Engineer: The target is the Schizosaccharomyces UPF0591 membrane protein C15E1.02c.

Target sequence: MPSYTHMPYVRPSAILLGIAFDHAASFLVYGPLMGDIWKRAMSTAPHVEYDAGSKTKKVATTYVSNFLSTAVQSYSIAALLQLTGTVTLKGAFFVGLYVFGASGLPDVVDYMFTESRGTPYILVKTISSLVKSVGLSVALIGYGVRRI

Starting minibinder: DVEAVEVLLALHIAETIFMLEVLKLEREELEEELEEAEEEAEEEGVDPEERREVREFLEDEIKDVDVGYPVVVVVHLFHFFDIVDAYKEALENN

Analyst: All structures and outcomes here are model predictions, untested by experiment.

Engineer: Describe the change in predicted affinity from editing binder alanine 4 to glutamate, glutamate 15 to alanine and glycine 68 to valine.

Analyst: Predicted affinity rises, making this mutant the reference. Binder Glu4 reaches beyond target Lys55 to Thr56 and Val59. Binder Val68 packs against target Leu17 and Tyr143, where glycine only grazed Tyr143. Binder Ala15 gives up hydrogen bonds to target His23 and Tyr63 but stays against Tyr63 and Phe67, while binder His12 now bonds to Tyr63. Added nonpolar contact may help, though no edit is isolated.

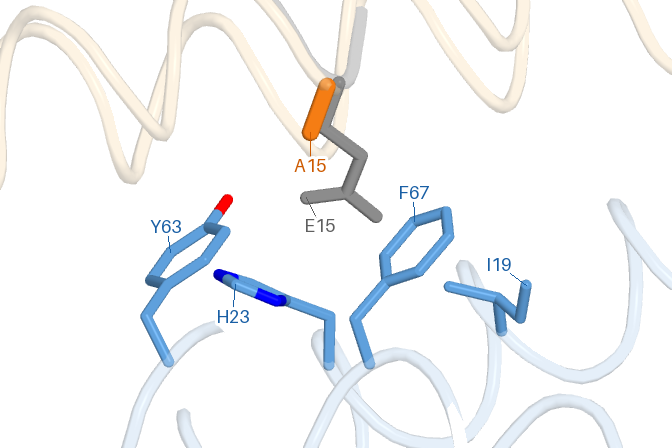
Binder glutamate 15 (gray) to alanine (orange), with target Ile19, His23, Tyr63 and Phe67 in blue. Throughout, dashed lines are the polar contacts of just the one model drawn; the text goes by what most predictions agree on, which may be fewer bonds.

Engineer: Tell me what histidine 12 to tyrosine, methionine 19 to arginine and aspartate 64 to glutamine do to affinity.

Analyst: They lower predicted affinity sharply, leaving no reliable pose. In the reference, binder Met19 lies against target Leu16, Ile19 and Phe67, and binder Asp64 forms salt bridges with target Arg11 and Arg147. Adding charge to the greasy patch and removing it beside the arginines could both hurt.

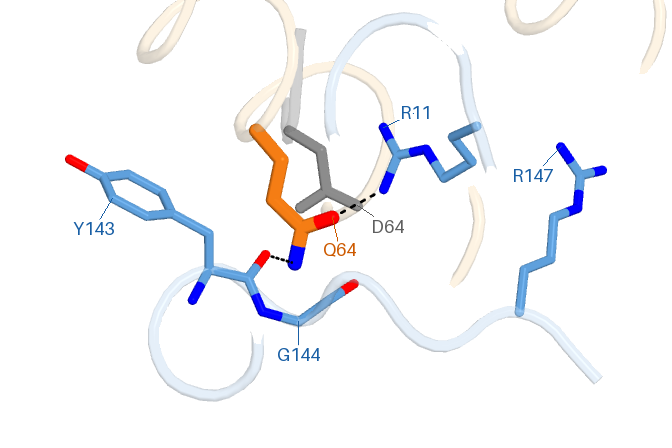
Binder aspartate 64 to glutamine, with target Arg11, Tyr143 and Arg147.

Engineer: With glutamate 3 to proline, glutamate 4 to arginine and leucine 11 to tyrosine, would you call the binder stronger or weaker?

Analyst: Much weaker, by prediction. Binder Arg4 loses glutamate's contacts, perhaps repelled by target Lys55. Binder Tyr11 keeps target Tyr63 but trades Ala60 for Phe67, suggesting that the ring does not fit leucine's space.

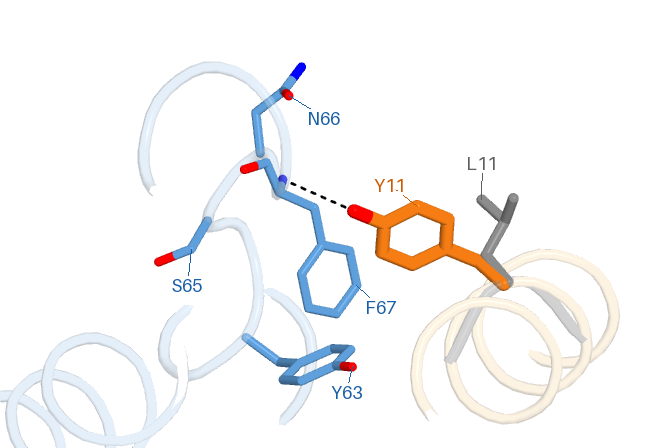
Binder leucine 11 to tyrosine, with target Tyr63 and Phe67, the old binder overlaid on the new pose.

Engineer: Can I order glutamate 4 to glycine, methionine 19 to phenylalanine and leucine 23 to glutamate without losing binding?

Analyst: No, predicted binding drops steeply, and the binder's placement becomes uncertain. Binder Leu23 rested on target Ser13 and Leu16, where a charge may be costly to bury. Phenylalanine may crowd methionine's site, and glycine can loosen a helix.

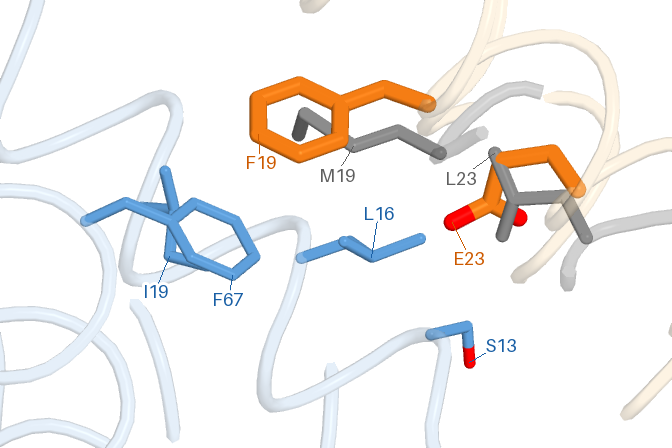
Binder methionine 19 to phenylalanine and leucine 23 to glutamate, with target Ser13, Leu16, Ile19 and Phe67.

Engineer: How does predicted affinity change with valine 7 to methionine, valine 72 to leucine and histidine 79 to asparagine?

Analyst: Predicted affinity holds steady, so the reference stays. Binder Met7 adds target Thr56, and binder Leu72 settles against target Leu16 and Ala20. Binder Asn79 loses the hydrogen bond to target His23, possibly offsetting those gains.

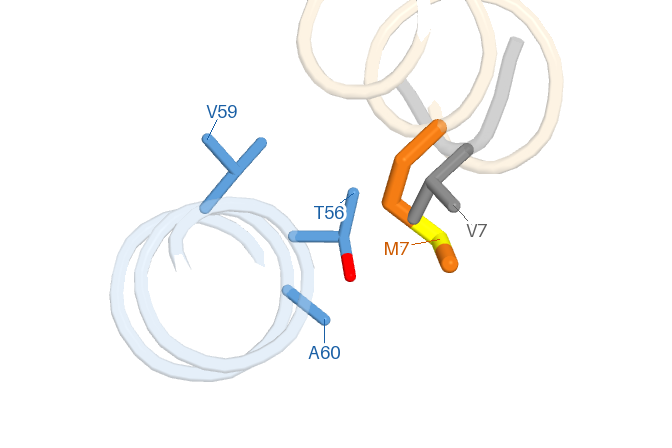
Binder valine 7 to methionine, with target Thr56, Val59 and Ala60.

Engineer: What do glutamate 4 to tyrosine, glutamate 26 to lysine and aspartate 64 to glutamate do to affinity?

Analyst: They lower it greatly in the model, and no dependable complex emerges. Binder Glu26 paired with target Arg11 and hydrogen-bonded to Ser13's side chain and backbone. Lysine reverses that charge, a plausible cause, though the other edits may contribute.

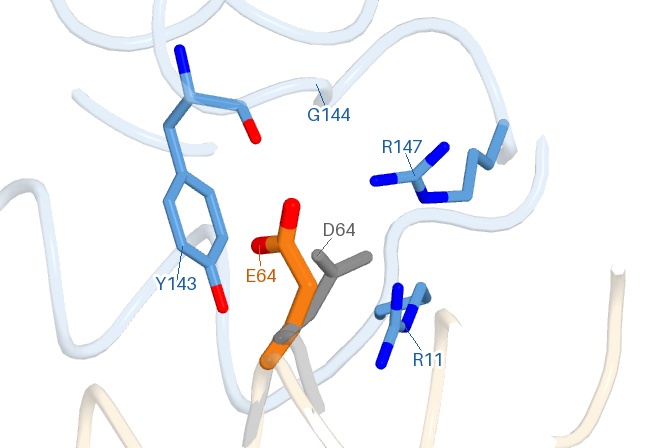
Binder aspartate 64 to glutamate, overlaid on the reference pose, with target Arg11, Tyr143 and Arg147.

Engineer: Would leucine 11 to phenylalanine, histidine 12 to leucine and glutamate 26 to methionine make a stronger or weaker binder?

Analyst: Far weaker, as modelled, with no trustworthy pose. Methionine cannot reproduce the salt bridge to target Arg11, nor leucine the hydrogen bond to target Tyr63. Binder Phe11 may also be too bulky beside target Ala60.

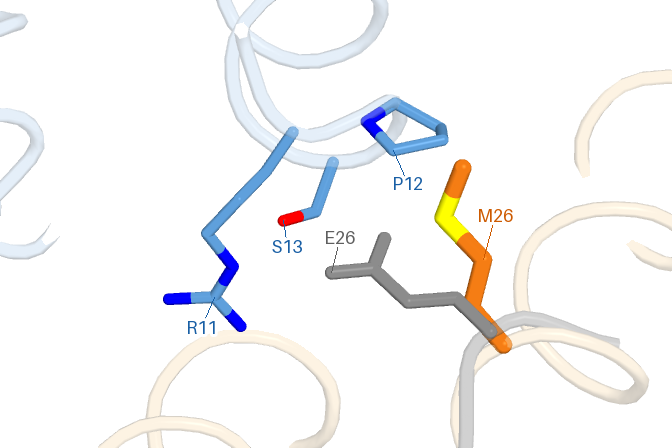
Binder glutamate 26 to methionine, overlaid on the reference pose, with target Arg11, Pro12 and Ser13.

Engineer: Can I order glutamate 4 to aspartate, leucine 8 to valine and leucine 30 to methionine and keep binding?

Analyst: No, binding is expected to drop. Binder Asp4 gains a salt bridge to target Lys55 but loses Thr56. Binder Val8 loses target Val59, and binder Ala15 loses target Tyr63. The lost packing seems to outweigh the new charge pair.

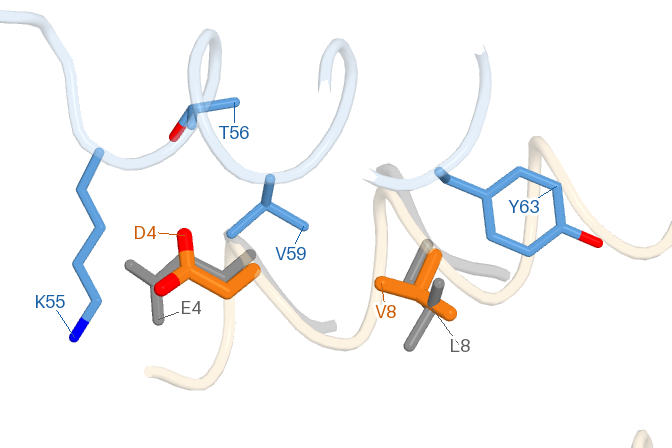
Binder glutamate 4 to aspartate and leucine 8 to valine, with target Lys55, Thr56, Val59 and Tyr63.

Engineer: Describe the effect of valine 67 to leucine, histidine 79 to leucine and aspartate 82 to serine.

Analyst: Predicted affinity stays level, and the reference stands. Binder Leu79 loses the hydrogen bond to target His23 but packs against His23 and Phe27, while binder Val75 slips off target Ala20 and His23. These changes may cancel.

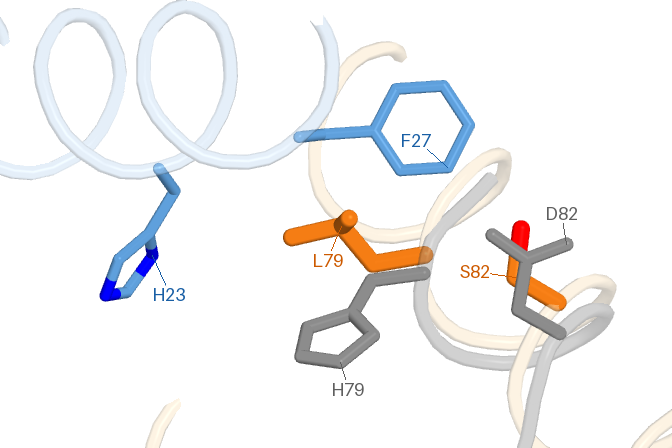
Binder histidine 79 to leucine and aspartate 82 to serine, with target His23 and Phe27.

Engineer: Tell me what glutamate 3 to aspartate, leucine 23 to proline and valine 67 to glycine do to affinity.

Analyst: They lower computed affinity severely, despite some new contacts. Binder Pro23 keeps target Leu16 but loses Ser13, and binder Glu61 lets go of target Arg11. Proline and glycine both tend to destabilize helices, which may explain the loss.

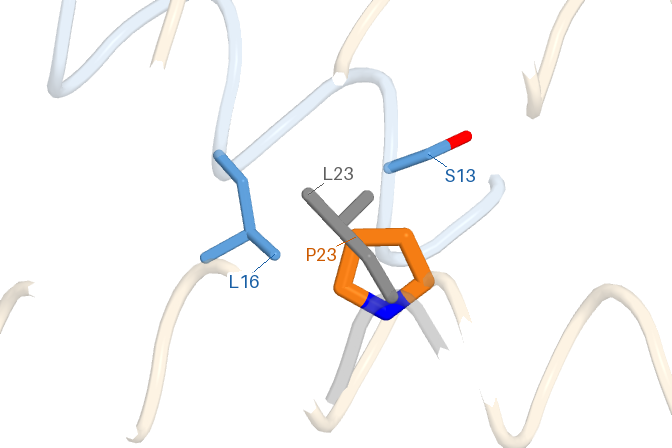
Binder leucine 23 to proline, with target Ser13 and Leu16.

Engineer: Is the binder stronger or weaker with leucine 23 to valine, valine 65 to proline and valine 68 to glutamate?

Analyst: It is predicted to be much weaker and cannot be placed reliably. Binder Glu68 brings charge where valine met target Leu17 and Tyr143. Proline may distort the second helix, and binder Val23 may fall short of target Leu16.

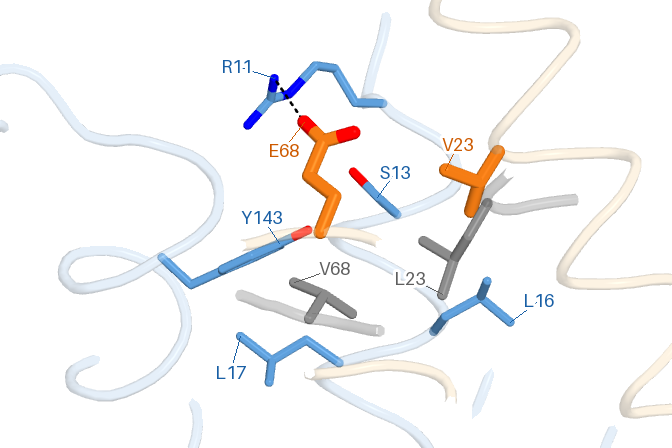
Binder valine 68 to glutamate and leucine 23 to valine, with target Ser13, Leu16, Leu17 and Tyr143.

Engineer: Can I order alanine 15 to glycine, leucine 30 to isoleucine and valine 72 to asparagine without worrying about binding?

Analyst: Yes, predicted binding holds, though the reference is unchanged. Binder Leu8, His12 and Gly15 loosen from target Tyr63, while binder Phe18 gains target Phe67, perhaps compensating. Binder positions 30 and 72 only brush the target before and after.

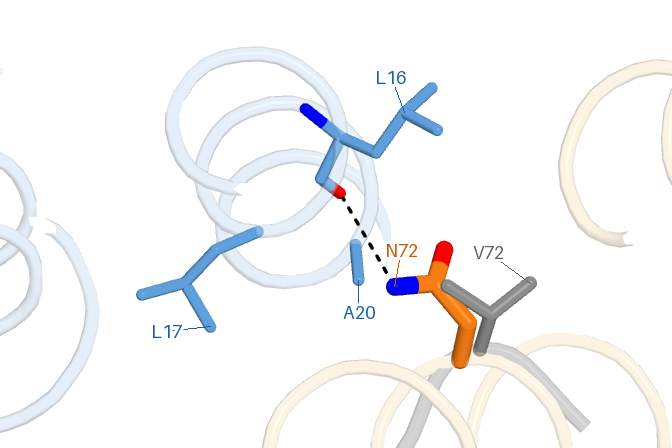
Binder valine 72 to asparagine, with target Leu16, Leu17 and Ala20.

Engineer: Describe the change from valine 74 to alanine, phenylalanine 78 to proline and histidine 79 to isoleucine.

Analyst: Predicted affinity rises, and this mutant becomes the reference. Binder Pro78 meets target Phe27, whereas phenylalanine had no lasting contact. Binder Ile79 packs against target His23 and Phe27, giving up histidine's hydrogen bond, and binder position 74 stays off the interface. Covering target Phe27 may help, but binder Leu79 also reached it in a mutant with no gain, so the credit is unclear.

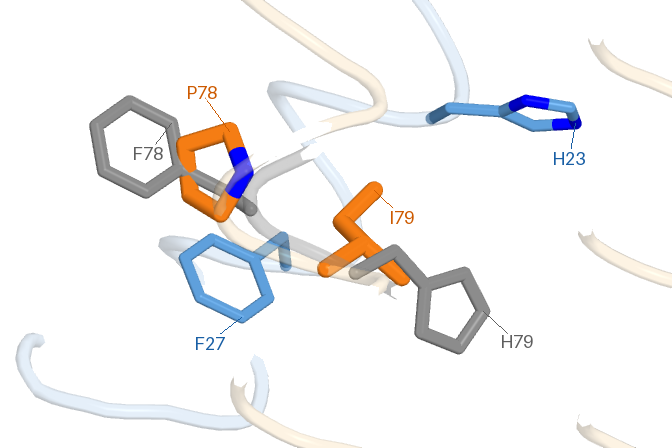
Binder histidine 79 to isoleucine and phenylalanine 78 to proline, with target His23 and Phe27.

Engineer: What do glutamate 61 to alanine, lysine 63 to alanine and valine 67 to arginine do to affinity?

Analyst: They leave predicted affinity about unchanged and are not kept. Binder Ala61 retains the hydrogen bond to target Arg11, which uses the binder's backbone. Binder Arg67 adds a bond to target Tyr143's backbone, possibly offset by repulsion from target Arg147.

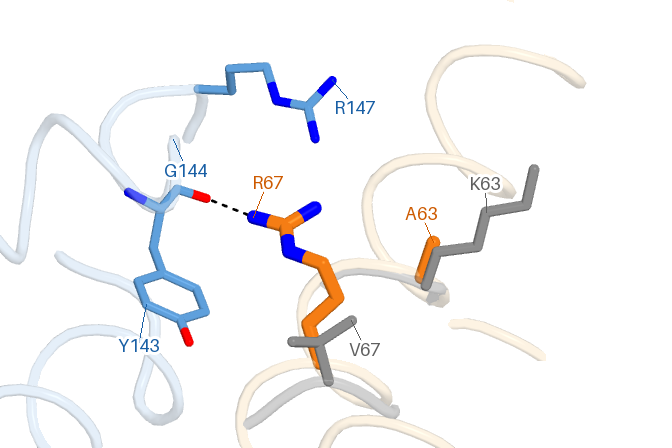
Binder valine 67 to arginine and lysine 63 to alanine, with target Tyr143, Gly144 and Arg147.

Engineer: Would valine 22 to isoleucine, glutamate 26 to leucine and isoleucine 79 to aspartate give a stronger or weaker binder?

Analyst: Far weaker in the prediction, with no convincing pose. Binder Leu26 cannot make glutamate's polar bonds to target Arg11 and Ser13, and binder Asp79 would put charge against target Phe27. Either could be responsible.

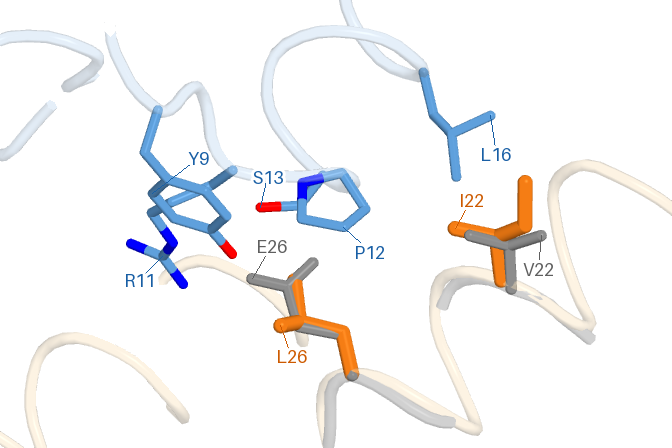
Binder glutamate 26 to leucine and valine 22 to isoleucine, overlaid on the reference pose, with target Arg11, Ser13 and Leu16.

Engineer: Can I order glutamate 4 to arginine, phenylalanine 57 to tyrosine and valine 72 to tyrosine without losing binding?

Analyst: No, modelled binding drops. Binder Arg4 still touches target Lys55 and Val59 but brings like charges together. Binder Tyr72 gains target Leu16, yet binder Ala15, Phe18 and Met19 lose target Tyr63, Phe67 and Ile19, respectively. Repulsion and looser packing may both contribute.

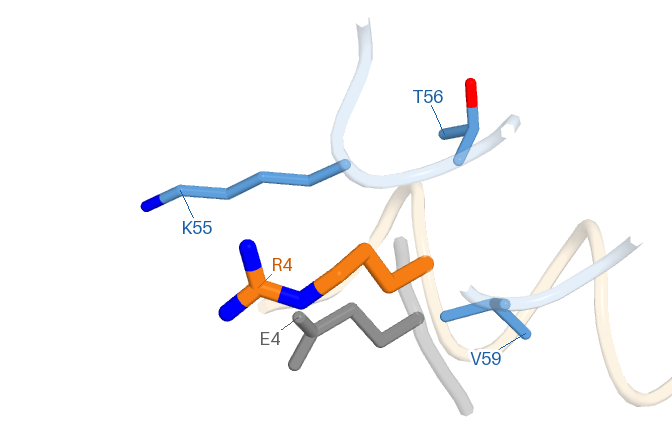
Binder glutamate 4 to arginine, with target Lys55, Thr56 and Val59.

Engineer: Which design is best overall?

Analyst: The current reference, carrying Glu4, Ala15, Val68, Ala74, Pro78 and Ile79. It is predicted to bind far better than the start, with a confidently modelled interface.

Its sequence: DVEEVEVLLALHIAATIFMLEVLKLEREELEEELEEAEEEAEEEGVDPEERREVREFLEDEIKDVDVVYPVVVAVHLPIFFDIVDAYKEALENN

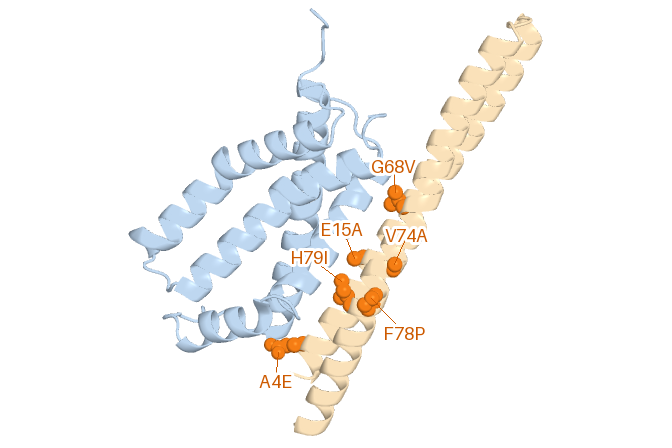
The final complex, with the target pale blue, the binder pale orange and side chains that differ from the start as orange spheres.

Engineer: What does this target want from a binder?

Analyst: The edits came in groups, so each preference is an inference. The predictions favor acidic anchors: binder Glu26 against target Arg11 and Ser13, and binder Asp64 against target Arg11 and Arg147. Every mutant altering either fares far worse.

They also favor nonpolar, nonaromatic side chains along the first helix: binder Leu8 and Leu11 against target Tyr63, Met19 against target Leu16, Ile19 and Phe67, and Leu23 against target Leu16. On the second helix, they favor compact nonpolar residues, with binder Val68 against target Leu17 and Tyr143, and binder Pro78 and Ile79 against target Phe27.

They disfavor arginine near target Lys55, rings at binder position 11, charges at binder positions 19, 23, 68 and 79, and proline at binder positions 23 and 65.